The binder covered a long, mostly helical face of a flagellar biosynthesis/type III secretory pathway chaperone from Tepidiforma, where hydrophobic patches lie between glutamates and arginines. The structures here are computed, and every effect on binding is a prediction from a modelled interface, not a measurement.

Target sequence: MNAAELGRILDLLAEEERLLGTLVTLALEEQRALIASDYPRIEVVSQRMLETVHAIEAREAERVNLVRAIAPGCETLDDLAALADNLGVTGFGETRDRLLERARELREAQEANARLVLAALRLRDRWAAILAGHLSPTYGPAGQTTLQEGSGFVSRSA

Starting binder: RRRRRRFDDDFDEISELFEELEEKFGELEAEVDDDDDDDDDDDSRFERILLREIRKFLRMFRFLLRLEERYSDFNGDGTFSPYREFFREFLGVP

This is the structural model for those sequences.
């Protein structure tokens, strides 16, 4: 493995960062649509977000395959950063930090958007019916007990 | 129970929880489609869109949880705490 190959891995990570930035932008656009109750816009933006997620996953798959071919045994960005330091290639630590920053930005925007959706459901008097159906142990219209305290959380596929 | 084992258990537990909730809200979205005997089509449509958005958020949080694990160097004990806080607040579970 050489510096040029590490540079290609870094370029793939930079593309993942750009796509995460696109997701943050889309999440903020979705937030504006939620505030405006622009439901057709919410659907369009949400579809674009899911497509962008798939694009990130494709870039990850390409990067993982490349790393396996070039540097077997490196599994994390820290493994790659350590190897890059030995070869004098810089930028992996900064790229890792920016990727984590983008992920946190997206999480915070999605949390805010989820709260807006819950508020909209509560205003329509549907949230209480949804919760009652899910908290009931019977086969009602909702038919589920996913929100029952402590009962729906312990199932593991192992 | 070791901290590292607790970290791995917490990751798996939270990930399975988001996946299970995503499935349950998918079923609920389908029930709203079938339970359309009221005459207000706009309200049913908007509720269906909002339920689909909840399902998308759960999928996105699973995606983010995986990404942060993949980008992290295993040195943050609090990496999953925001997901737990959100889960409790989002679902009204203490």
């Amino acid at each position: 493995m050489n510096a040029a190959e590490l540079g290609r891995i870094l370029d793939l990570l930079a593309e993942e960062e750009r796509l995460l930035g696109t997701l943050v932008t889309l999440a903020l656009e979705e937030q504006r649509a939620l505030i405006a109750s622009d439901y057709p816009r919410i659907e369009v933006v949400s579809q674009r977000m899911l497509e962008t997620v798939h694009a990130i996953e494709a870039r990850e798959a390409e990067r993982v395959n490349l790393v396996r071919a070039i540097a077997p045994g490196c599994e994390t960005l820290d493994d790659l950063a350590a190897l890059a330091d030995n070869l004098g290639v810089t930028g992996f630590g900064e790229t890792r930090d920016r990727l984590l920053e983008r992920a946190r930005e997206l999480r915070e925007a999605q949390e805010a958007n989820a709260r807006l959706v819950l508020a909209a459901l509560r205003l329509r008097d549907r949230w209480a019916a949804i919760l009652a159906g899910h908290l009931s142990p019977t086969y009602g219209p909702a038919g589920q007990t996913t929100l029952q305290e402590g009962s729906g959380f312990v199932s593991r596929s192992a | 129970r070791r901290r590292r084992r607790r970290f791995d258990d917490d990751f798996d537990e939270i990930s399975e929880l988001f996946e299970e909730l995503e499935e349950k809200f998918g079923e609920l979205e389908a029930e709203v489609d079938d339970d359309d005997d009221d005459d207000d089509d706009d309200d049913s449509r908007f509720e269906r869109i909002l339920l689909r958005e909840i399902r998308k958020f759960l999928r996105m949080f699973r995606f983010l949880l995986r990404l942060e694990e993949r980008y992290s160097d295993f040195n943050g004990d609090g990496t999953f705490s925001p997901y737990r806080e959100f889960f409790r607040e989002f679902l009204g579970v203490p």

The binder's second helix made most of the contacts, with help from the first and third. Each new design was built on, and compared with, the best so far, which I call the working design.

The first design combined L17V, F46M, L64Q and E68T, and predicted binding fell sharply. Binder Phe46 had rested against target Tyr39 and Arg124, Leu64 against Ala103, Leu106 and Arg107, and Glu68 had paired with Arg107. Disturbing both hydrophobic packing and a salt bridge may have been too much, but the model could not place this variant reliably, so its contacts are unknown.

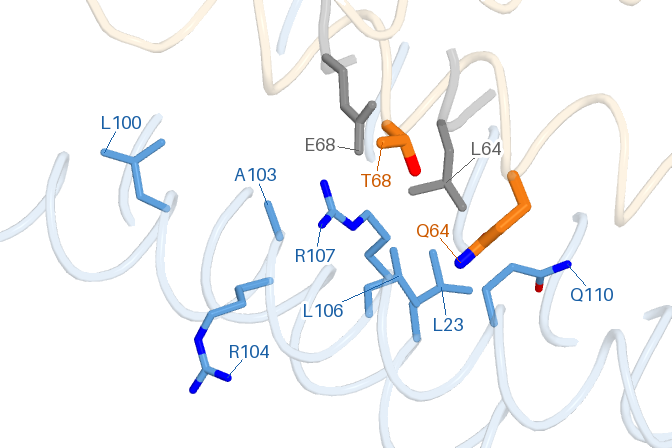
L64Q and E68T near target Ala103, Leu106 and Arg107, with old side chains gray, new ones orange and target residues blue. In every panel, a dashed line is a polar contact in that particular model; the text counts only contacts that most of the models share.

K56R with R59E was predicted to reduce binding greatly. On the binder's second helix, Arg56 kept the lysine's contacts with target Glu30, Ser46 and Leu50, while position 59 gave up only a marginal touch on Leu50. The binder shifted and lost distant contacts, which those small local changes don't explain.

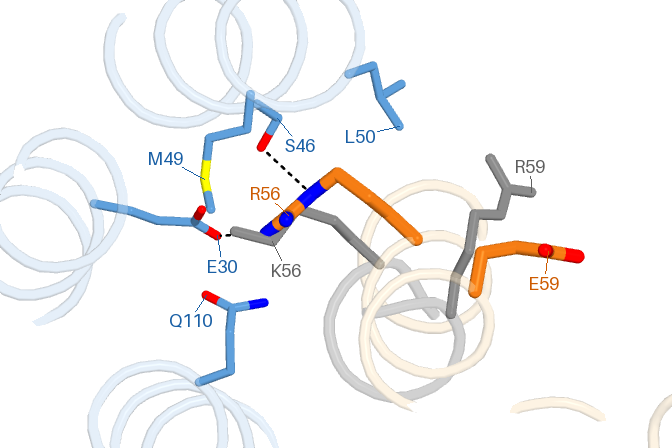
K56R and R59E near target Glu30, Ser46 and Leu50.

E31L and F57K left the binder stronger in the prediction, and this became the working design. Binder Phe57 had lain against target Glu30, Gln110, Asn113, Ala114 and Val117. Lysine let go of Val117, still packed on the middle three, and took over the Glu30 salt bridge from binder Lys56. A charged tip plausibly suits this partly polar site better than a plain ring, although Leu31, away from the target, may have contributed.

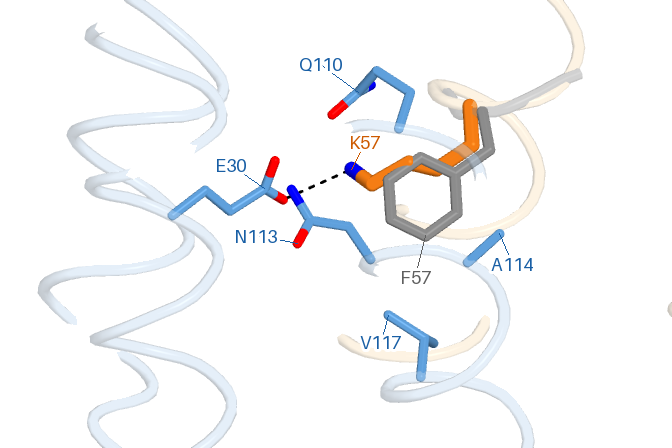
F57K among target Glu30, Gln110, Asn113, Ala114 and Val117.

With E27D, K56M and K57Y, modelled binding moved neither up nor down, so the working design stayed. Binder Tyr57 hydrogen-bonded to target Glu30 and recovered Val117, while Met56 traded a hydrogen bond to Ser46 for packing on Ser46 and Leu50. Position 57 may therefore need a polar tip more than a charge.

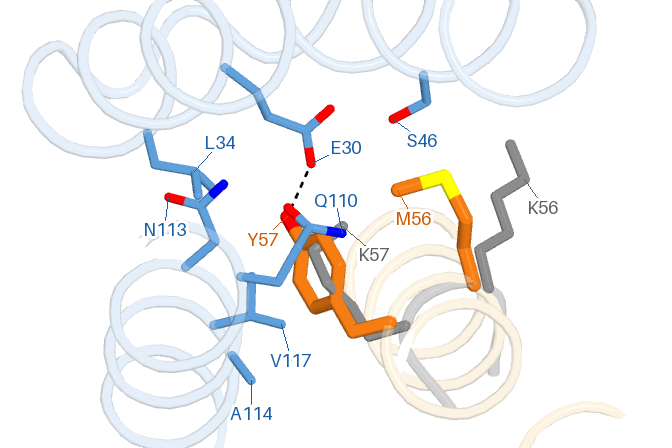
K57Y and K56M near target Glu30, Ser46 and Val117.

What L50W, L64Y, S72W and D73K did to predicted binding was reduce it drastically. Binder Leu50 had fitted among target Tyr39, Val117, Ala120 and Leu121, but tryptophan held only Ala120. Tyr64 lost Ala103 and Arg107 and hydrogen-bonded to Gln110, while the edited loop residues made little contact. The binder moved, suggesting that at least one ring was too bulky for a leucine site.

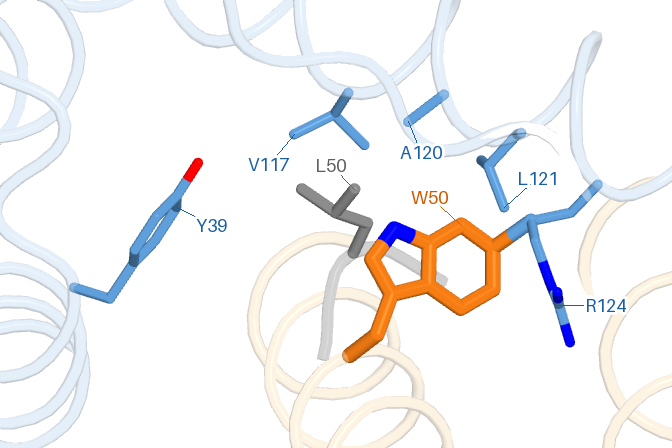
L50W beside target Tyr39, Val117, Ala120 and Leu121.

R66Y and E89D left a much weaker binder by the model's estimate. Binder Arg66 had formed salt bridges with target Glu57 and Glu60, whereas tyrosine merely leaned on Glu60. On the third helix, the shorter Asp89 no longer reached target Arg115. Losing these charge pairs together may explain why the binder shifted.

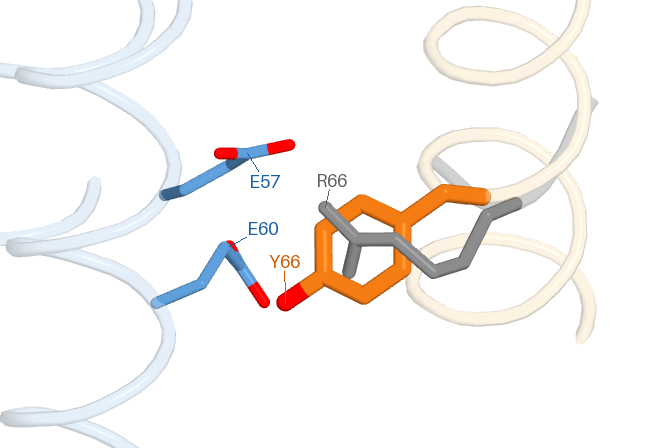
R66Y beside target Glu57 and Glu60.

After E20T, F25E and L64K, computed binding dropped steeply. Binder Lys64 left target Ala103 and Leu106 and sat against the like-charged Arg107. On the first helix, Glu25 lost the phenylalanine's packing on target Leu131 and Leu135. The binder settled differently, with Thr20 now on target Leu118, but new contacts apparently could not offset putting charges at hydrophobic sites.

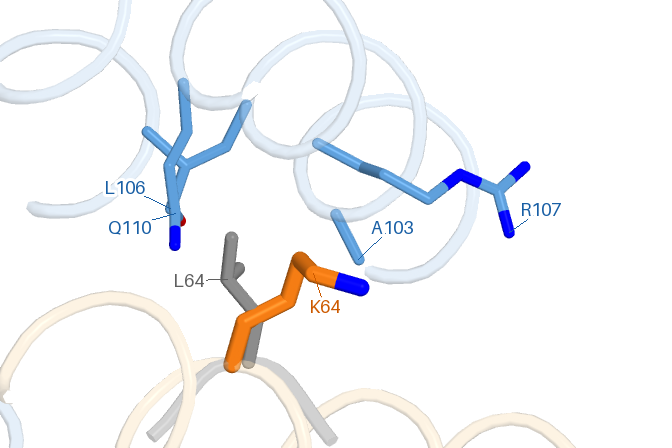
L64K near target Ala103, Leu106, Arg107 and Gln110.

The predicted effect of I54V, F86M, E89R and L91F was essentially nothing, and they were not kept. Binder Val54 held target Val117 but lost Leu118, Met86 retained only Glu111, and Phe91 just grazed Leu135. Arg89 switched its salt bridge from target Arg115 to Glu111. With both charges on offer, this edge seems adaptable.

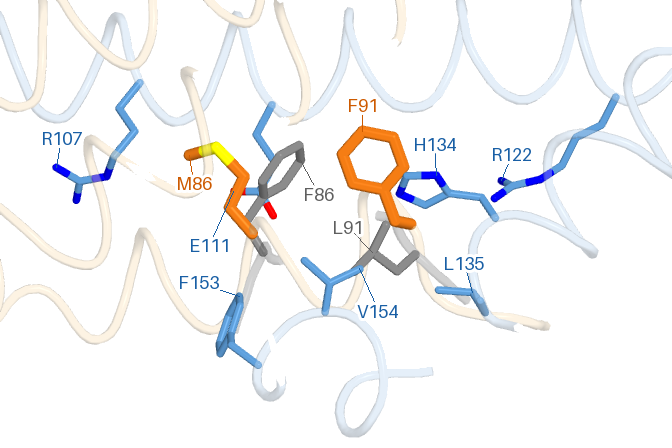
L91F and F86M with target Glu111, Leu135 and surrounding residues.

D34E and E47I left an equally good binder in the model, and the working design stood. Binder Glu47 had paired with target Arg126 and hydrogen-bonded to Trp127. Isoleucine instead packed against both, along with Leu121 and Arg124. The binder shifted, and its Ser44 and Asp35 gained hydrogen bonds to Arg126, perhaps compensating.

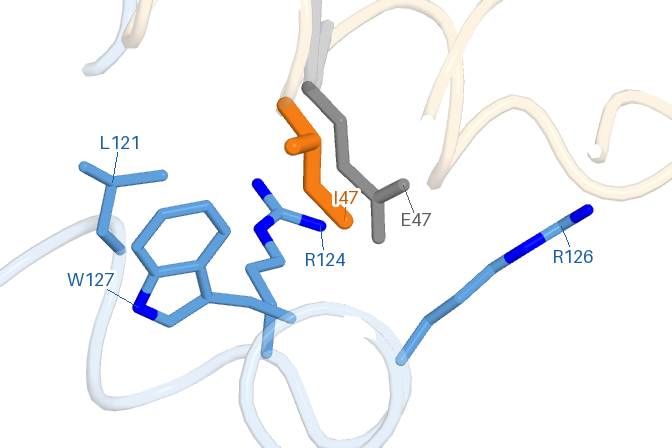
E47I among target Leu121, Arg124, Arg126 and Trp127.

With D34E, F46Q, F63W and G78Q, predicted binding moved upward, giving a new working design. Binder Trp63 kept the phenylalanine's packing on target Val53 and Ile56 and extended to Leu20 and Leu23, so the larger ring appears to fill this hydrophobic patch better. Gln46 stayed on target Tyr39 and added a hydrogen bond to Arg124. Either could account for the gain, while positions 34 and 78 had no steady target contact.

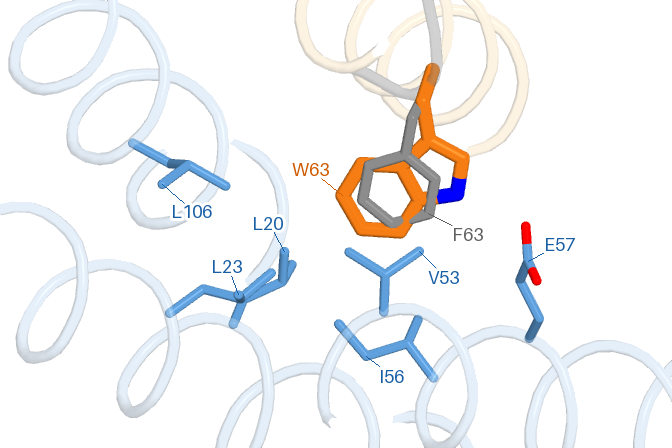
F63W among target Leu20, Leu23, Val53 and Ile56.

R2Y with Y83E was predicted to reduce binding. Binder Tyr83, on the third helix, had packed on target Arg107. Glutamate lay against Glu111 instead, and neighboring binder Pro82 also lost Arg107. Since position 2 stayed clear of the target, the likelier cause was replacing a ring on an arginine with an acid beside an acid.

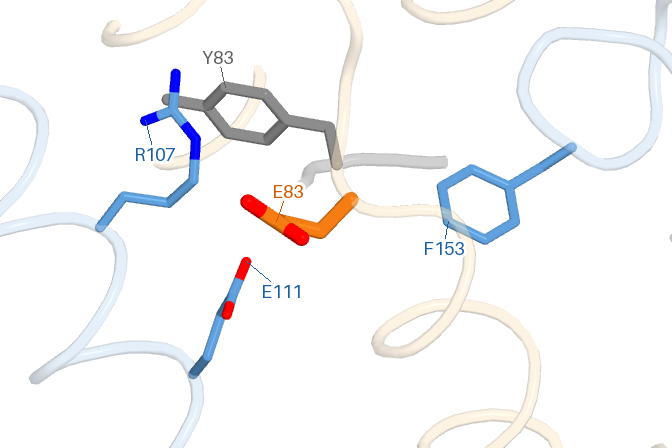
Y83E near target Arg107 and Glu111.

R70E, F87Y and P94D left the binder stronger in the model and were carried forward. Binder Arg70 had paired with target Glu60, whereas Glu70 paired with Arg63, despite remaining near Glu60. Positions 87 and 94 made no steady target contact, but binder Lys24 and Leu28 gained contacts with target His134. Exchanging salt bridges doesn't by itself explain the improvement.

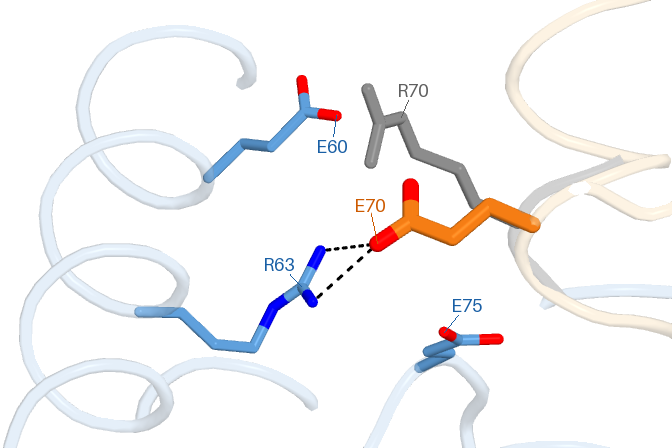
R70E near target Glu60 and Arg63.

Computed binding went down with R4E, L31N, M60L and L91N. Binder Met60 had reached target Met49, Leu106 and Gln110, but the shorter, branched leucine kept only Gln110. Asn91 barely met target Leu135, where leucine had packed. Lost hydrophobic contact is a reasonable explanation, though the edits were not separated.

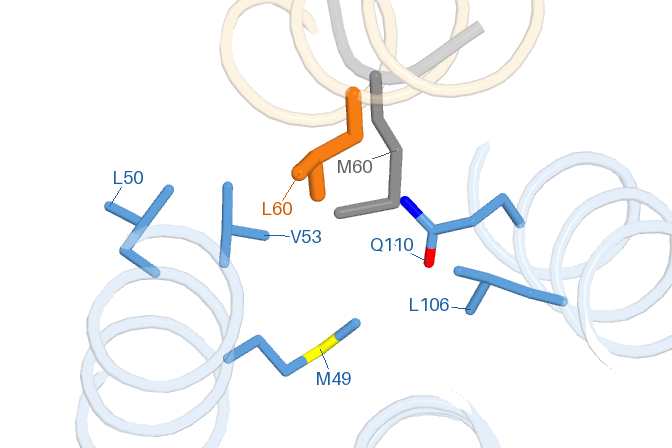
M60L near target Met49, Leu106 and Gln110.

The modelled effect of K24R, D35A and S72D was to reduce binding. Binder Lys24 had packed on target His134 and made a hydrogen bond involving the backbone, while arginine lay on Leu135 instead. The other edits changed marginal loop contacts at most, so losing His134 may have mattered, even with the charge preserved.

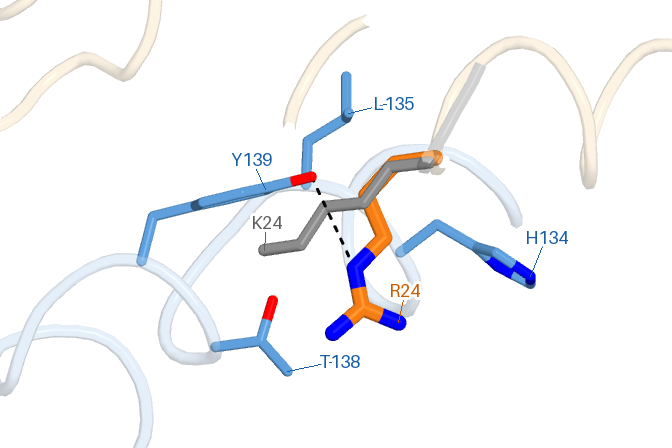
K24R near target His134 and Leu135.

E47K, Y83R, F86M and E89K left a weaker predicted binder. Binder Lys47 lost the glutamate's hold on target Arg124, Arg126 and Trp127. Arg83 left target Arg107, Met86 made only glancing contacts, and Lys89 lost Arg115. The binder shifted, plausibly because the new positive charges sat at positions that had faced arginines.

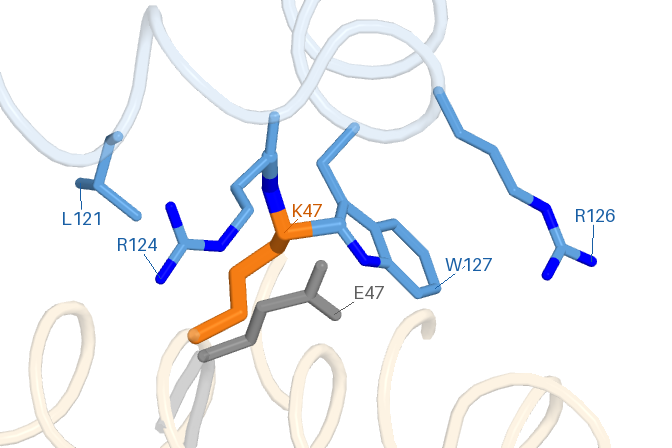
E47K near target Leu121, Arg124, Arg126 and Trp127.

The best design overall carried E31L, D34E, F46Q, F57K, F63W, R70E, G78Q, F87Y and P94D. It was predicted to bind far better than the start, with a confidently modelled interface.

Final binder: RRRRRRFDDDFDEISELFEELEEKFGELEALVDEDDDDDDDDDSRQERILLREIRKKLRMFRWLLRLEEEYSDFNGDQTFSPYREFYREFLGVD

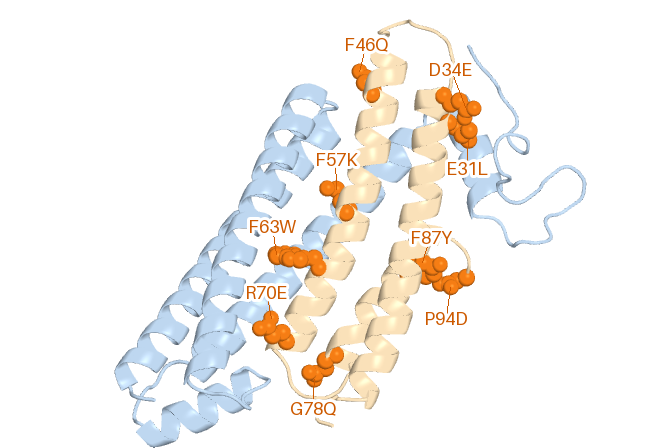
The final complex, with the target pale blue, the binder pale orange and side chains that differ from the start as orange spheres.

Because the edits came in groups, individual preferences remain inferences. The predictions favor a hydrophobic spine along the binder's second helix: leucine at 50 for target Val117, Ala120 and Leu121, methionine at 60 for Met49 and Leu106, tryptophan at 63 for the Leu20, Leu23, Val53 and Ile56 patch, and leucine at 64 for Ala103 and Leu106. On the flanking helices, they favor binder Phe25 against target Leu131, Lys24 against His134 and Tyr83 against Arg107.

Around that spine, they favor matched polar groups: lysine or perhaps tyrosine at binder position 57 for target Glu30, glutamine at 46 for Arg124, arginine at 66 for Glu60, and glutamates at 68 and 70 for Arg107 and Arg63. Position 47 accepted glutamate or isoleucine, and 89 glutamate or an arginine that found target Glu111. The predictions argue against bulky rings at 50 and 64, polar or charged replacements at 25 and 64, and positive side chains left facing the target's arginines.